# Nanobody substitutions against a gammaproteobacterial phage protein

The target was a phage protein from Gammaproteobacteria, possibly a single domain of it.

Target sequence: MTLNVYIDDQLLAIDIPPEVLEHGEDFFAKMDRDMDLGWKIGPTYVEDPDQTMRVQIAADKMVTAMDTDNRTLLSLMAGYIVTRIPDVKAVRIADGDPLATEIITA

Starting nanobody, numbered sequentially along the chain: EVQLVESGGGLVQPGGSLRLSCAASGRLFGYYNMGWFRQAPGQEREFVALINGDGTSTDYSDSAKGRFTISRDNAKNTVYLQMNSLKPEDTGVYFCAAGVDFDYSFDYWGQGTQVTVSS

Co-folded model of the target and the binder:
């Protein structure tokens, strides 16, 4: 399975291994529990991020993973996005402003 | 969730060697960065070694470089710390840790195994 990600007008297709989709829910649930306690995204602290913000947080972690060549983190964050928003078509990354990242459905 | 259990600690003379093992339970072991930390009595827990998920990148504290080697066997869900040329200052409880961040942010910790270097 793949997630389409736009960065700087470049389209990247992020591969999500079947094992992440099949076995990753415990990881994804832990991410949600951590975010339930509040999260710092860029300079902003958010006490109770909604689903859109949680996906924006995961997308920001994908940027970090790409910058550091961390393929496993990249796959996990993409897996989180597709499991929490099953009808997602793409994510448009707003570099430098994680809360402006756009979730594209349909 | 991942659960971590360390083993291989013990009493060893200065100059000796020990191999620590950390058995991980759970899925997606190859998706975790693994680390070893240690804590001497009355001291803060300190970083010893780090290995990324696929084993292609490692990092060591200054005190560990040249003497300790971190490795992993993803087929066995196990991470190792080979400790050579042990010194009394290496004495402490050694903890295995797992995480997915680059900032030494580790979400899961074992209970530790005691290493004592004494004559």

All structures and binding effects described here were computed rather than measured.

## Trial 1: Y31Q and V100W

Binder Y31 in CDR1 hydrogen-bonded to target E19 and contacted V20, T72 and L76, while binder V100 in CDR3 touched target F27. The substitutions were predicted to weaken affinity greatly, and the starting design remained the baseline. No reliable pose emerged. Losing the tyrosine ring or crowding position 100 could have been responsible.

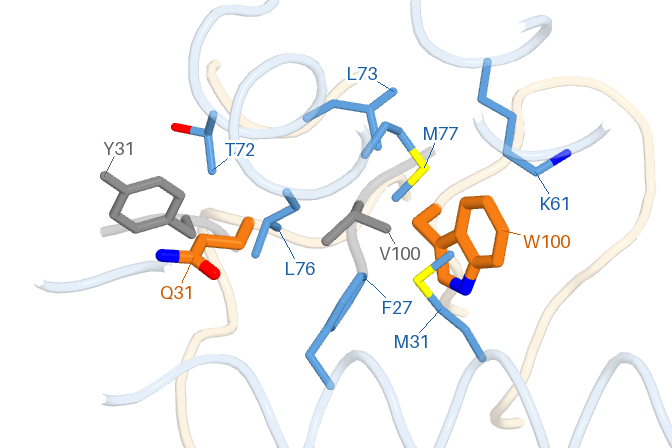
V100W and Y31Q near target F27, T72 and L76, with old side chains gray, new ones orange and target residues blue. Throughout, dashed lines are the polar contacts of just the one model drawn; only those that persist from model to model count as bonds in the text.

## Trial 2: R27Y and G30F

In CDR1, R27 lay against target H23, and G30 grazed target T72. The change seemed to hurt predicted binding and was dropped. The variant could not be placed confidently, so the effect of either added ring was unclear.

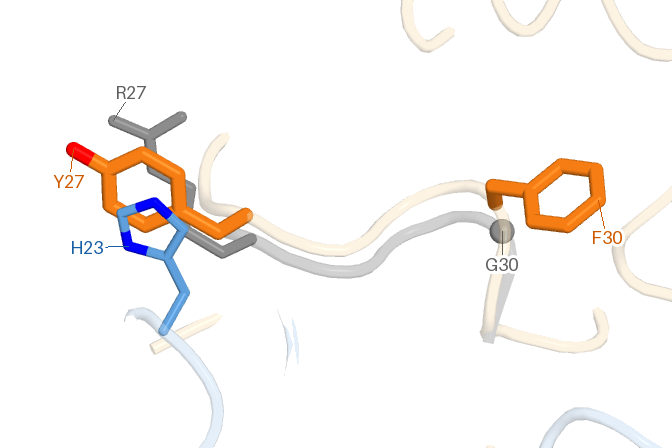
R27Y and G30F with target H23.

## Trial 3: V100I and F102W

In CDR3, V100 touched target F27, and F102 touched target N70. Predicted binding improved, and both substitutions entered the baseline.

The pose shifted. Binder I100 reached target F27 and K30, while W102 contacted target F27, K30, M31, L73 and M77 and hydrogen-bonded to D34. Binder D101 exchanged a salt bridge with target K61 for a hydrogen bond to N70. The larger side chains probably covered more of the nonpolar helical surface.

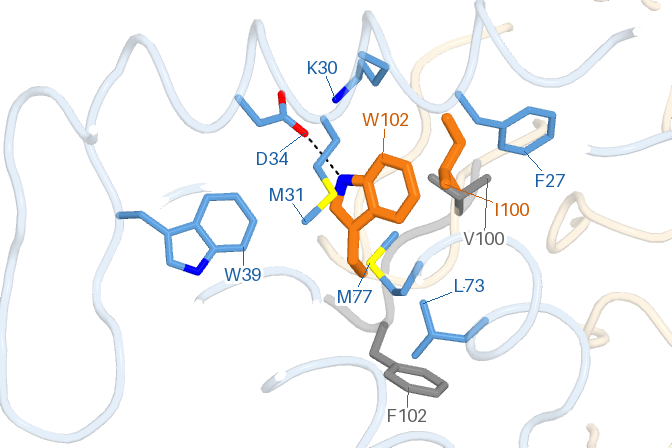
F102W and V100I among target F27, K30, M31, D34, L73 and M77, with the old binder laid onto the new pose.

## Trial 4: L28F, D101N and W102Y

Binder L28 in CDR1 contacted target E19, H23 and F27. Binder D101 bonded to target N70, and W102 covered the patch around target M31. The variant lost much of its predicted affinity and was discarded. Without a dependable pose, the loss could not be traced to any one substitution.

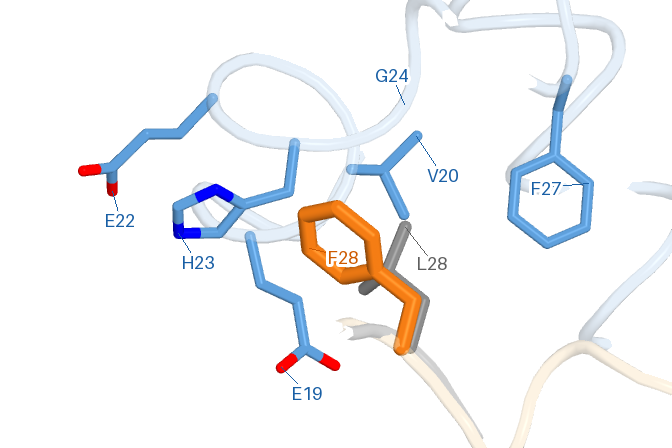
L28F beside target E19, H23 and F27.

## Trial 5: D101P and D103L

Binder D101 hydrogen-bonded to target N70, while D103, also in CDR3, formed a salt bridge with target K30 but lay near the like-charged D34. Predicted binding went up sharply, and this variant became the baseline.

Binder P101 rested against target L73 and L76, whereas L103 only brushed target K30, D34 and W39. Proline plausibly suited the two leucines better than a carboxylate and stiffened the loop, although relief of repulsion at position 103 may have contributed.

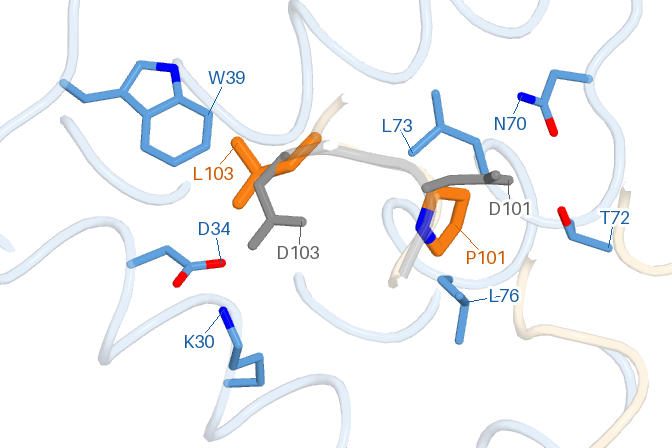
D101P and D103L near target K30, D34, N70, L73 and L76.

## Trial 6: T56N, W102F and L103D

Binder T56 in CDR2 had no persistent contact, W102 lay across target F27, M31 and their neighbours, and L103 skimmed the target. The substitutions improved predicted affinity, and all three were carried forward.

Binder N56 hydrogen-bonded to the backbone of target D69, and binder D54 engaged target R71 and T72. Binder F102 settled among target M31, M35, W39, I57, K61 and M77, its backbone bonding to K61. The smaller ring apparently fitted this mostly hydrophobic pocket, which the starting design's F102 had not reached. Together, these gains presumably outweighed the return of D103 beside target D34.

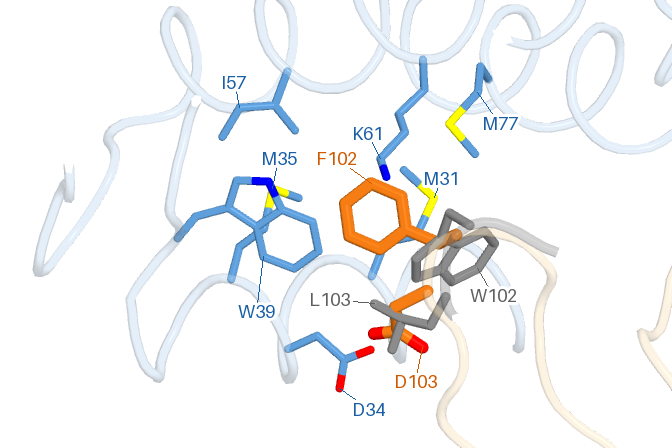
W102F and L103D with target M31, D34, M35, W39, I57, K61 and M77.

## Trial 7: L28Y, D103N and D107L

Binder L28 contacted target E19, H23 and F27, and D103 sat near target D34. Binder D107 in CDR3 formed a salt bridge with target K30. The change seemed to hurt modelled binding badly, so the baseline stood. No trustworthy pose resulted. Leucine could not preserve the salt bridge, and an aromatic ring at position 28 may have been too bulky, as in trial 4.

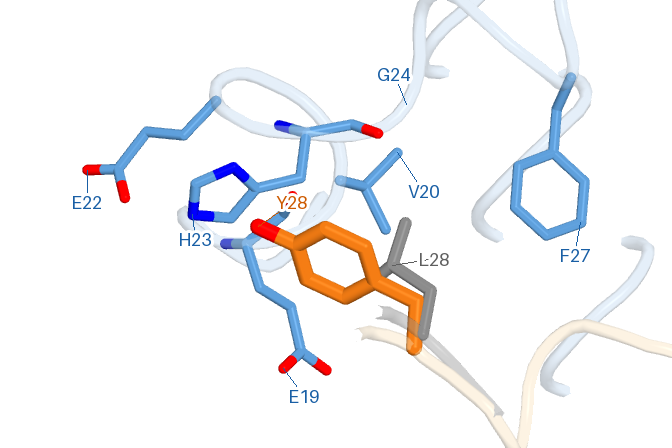
L28Y beside target E19, H23 and F27.

## Trial 8: G30H and P101Y

Binder G30 made marginal contact with target T72, and P101 lay against target F27, L73 and L76. Predicted binding deteriorated relative to the baseline, which was retained.

Binder H30 hydrogen-bonded to target E19, while Y101 contacted target M31, W39 and K61 and bonded to D34. However, binder I100 and F102 both lost target M31, and F102 also lost M35. The tyrosine probably competed with F102 for the pocket, at a cost the new hydrogen bonds did not repay.

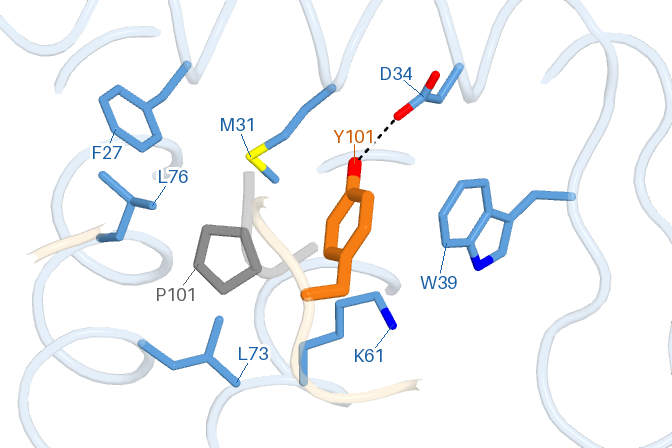
P101Y with target F27, M31, D34, W39, K61, L73 and L76.

## Trial 9: Y31T, Y32M and G53V

Binder Y31 bonded to target E19 and contacted V20, F27, T72 and L76. Binder Y32 in CDR1 touched target F27, and G53 in CDR2 grazed target T72. The variant suffered a large loss of predicted affinity and was set aside. Its placement was uncertain, but removing two rings likely stripped away much of the CDR1 contact surface.

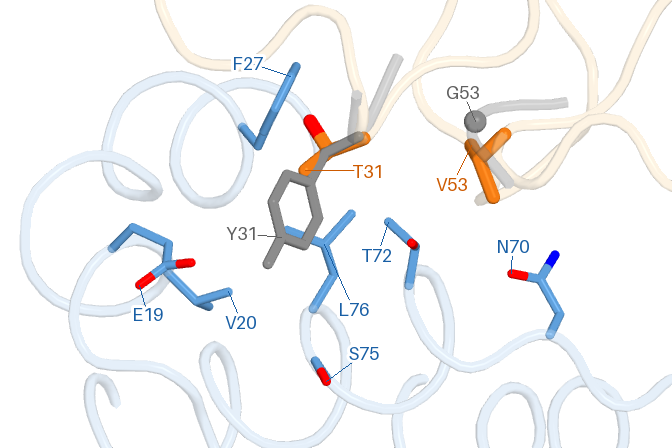
Y31T and G53V near target E19, V20, F27, T72 and L76.

## Trial 10: Y32F and F102G

Binder Y32 touched target F27, and F102 filled the pocket around target M31 and W39. Computed binding went down steeply, leaving the baseline unchanged. No convincing pose was found. Glycine would leave the pocket empty, a likelier cause than the missing hydroxyl at position 32, although the two were not separated.

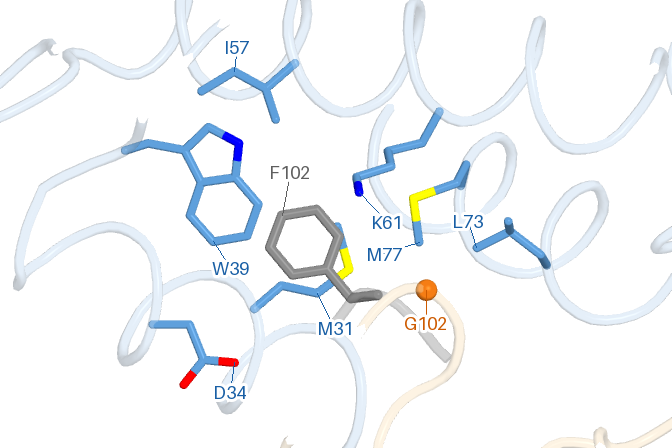
F102G with target M31, W39, I57, K61 and M77.

## Trial 11: L28M, P101T and D103Y

Binder L28 contacted target E19, H23 and F27, P101 met target F27, L73 and L76, and D103 lay near target D34. The substitutions weakened predicted affinity markedly and were not kept.

Binder M28 preserved the leucine's contacts and added target V20, but T101 and Y103 made no lasting contact. Binder I100 lost target M31, and F102 lost target M35 and I57, suggesting that CDR3 had loosened from its seat.

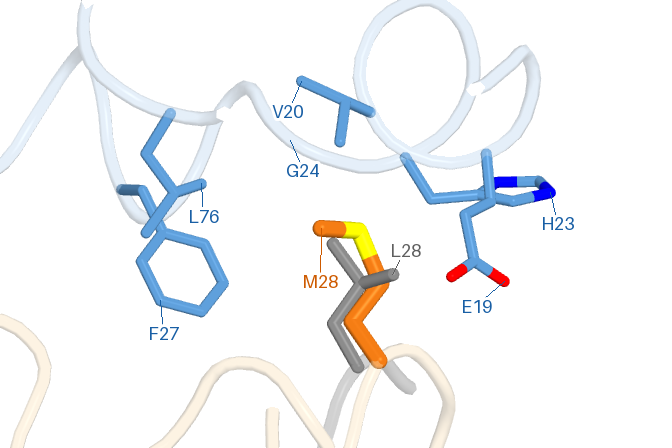
L28M with target E19, V20, H23 and F27.

## Trial 12: D54S and N56E

In CDR2, D54 formed a salt bridge with target R71 and bonded to the backbone of R71 and T72, while N56 bonded to the backbone of target D69. The change seemed very damaging to predicted binding and was rejected. Neither new residue held a stable contact. Serine lacked the charge to pair with R71, and glutamate may have been repelled by D69.

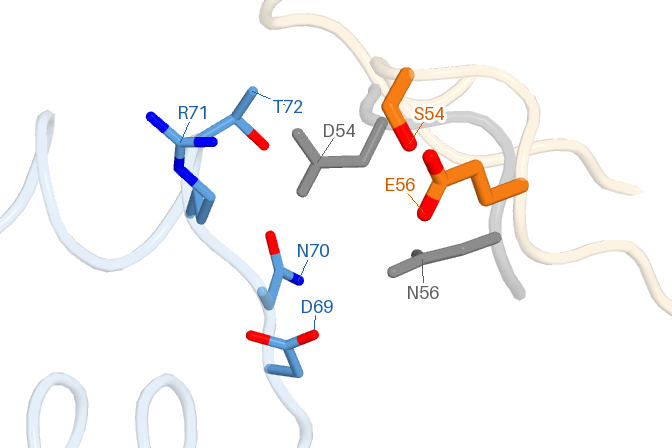
D54S and N56E beside target D69, N70, R71 and T72.

## Trial 13: N56T and S105D

Binder N56 bonded to the backbone of target D69, and S105 in CDR3 hydrogen-bonded to target K30. Modelled binding fell below the baseline, and neither substitution was adopted.

Binder T56 made no consistent contact, D54 lost target R71, and D105 sat near the like-charged target D34. A weaker CDR2 attachment and added repulsion were both plausible causes.

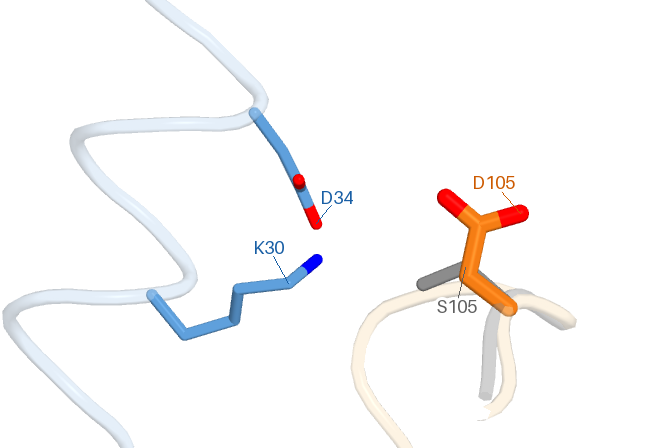
S105D with target K30 and D34.

## Trial 14: P101D and D103F

Binder P101 contacted target F27, L73 and L76, and D103 was close to target D34. The variant lost substantial predicted affinity, and the baseline was kept.

Binder D101 bonded to target N70, and F103 contacted target F27, K30, M31 and D34. Despite these additions, the proline's contacts were gone, binder D54 lost target R71, and binder D107 approached target D34. The rearranged CDR3 may have drawn CDR2 out of position.

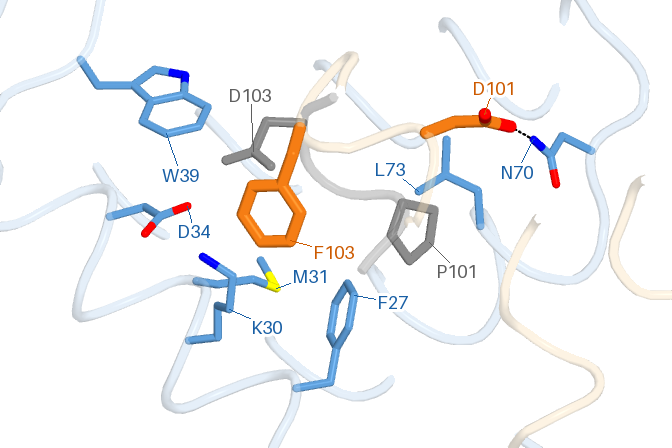
D103F and P101D near target F27, K30, M31, D34, N70 and L73.

## Trial 15: D54H and P101G

Binder D54 paired with target R71, and P101 rested against target F27, L73 and L76. Predicted binding went down considerably, and the variant was dropped. The pose was unresolved. Histidine presumably could not replace the salt bridge, while glycine removed both nonpolar surface and loop rigidity.

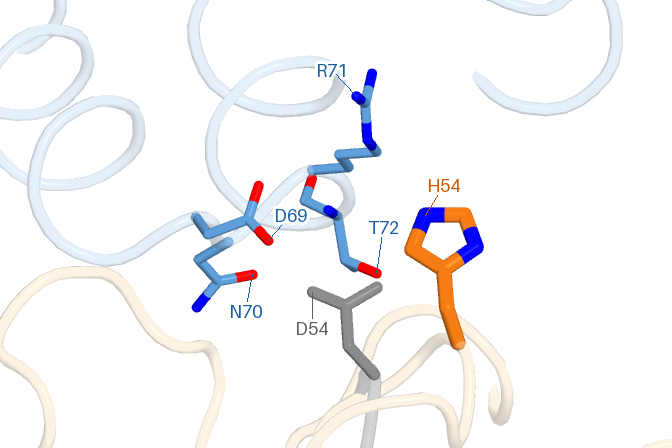
D54H beside target D69, N70, R71 and T72.

## Trial 16: D54E, P101M and D103W

Binder D54 engaged target R71 and T72, P101 contacted target F27, L73 and L76, and D103 lay near target D34. The substitutions greatly weakened predicted affinity and were not retained. No credible pose was obtained. Glutamate kept the charge and methionine the nonpolar character, so side-chain shape may have mattered, though the bulky W103 could also have been responsible.

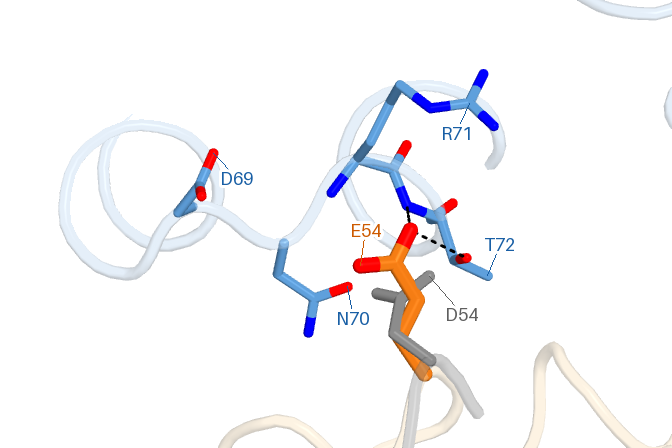
D54E beside target D69, N70, R71 and T72.

## What the predictions favor against this target

The best design came from trial 6. It differed from the start by T56N, V100I and D101P, and had a confidently modelled interface and far better predicted binding.

Final sequence: EVQLVESGGGLVQPGGSLRLSCAASGRLFGYYNMGWFRQAPGQEREFVALINGDGNSTDYSDSAKGRFTISRDNAKNTVYLQMNSLKPEDTGVYFCAAGIPFDYSFDYWGQGTQVTVSS

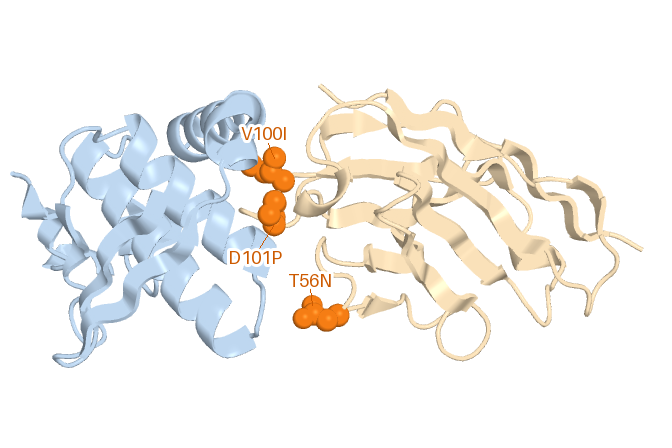
The whole final complex, with the target pale blue, the binder pale orange and side chains that differ from the start as orange spheres.

The predictions favored a hydrophobic CDR3 tip: isoleucine at 100 against target F27, K30 and M31, proline at 101 against target F27, L73 and L76, and phenylalanine at 102 in the pocket around target M35, W39 and I57. In CDR1, they favored leucine at 28 and tyrosines at 31 and 32 around target F27, with Y31 also bonding to target E19.

Polar contacts flanked this core. The favored choices were aspartate at 54 for target R71 and T72, asparagine at 56 for the target D69 backbone, and serine at 105 and aspartate at 107 for target K30.

The predictions argued against replacing binder P101, Y31 or D54, emptying the F102 pocket, placing aromatics at 28, or adding more negative charge near target D34. Binder D103 was tolerated there, and aromatic replacements brought no net gain. Because every trial combined substitutions, these individual preferences remained inferences.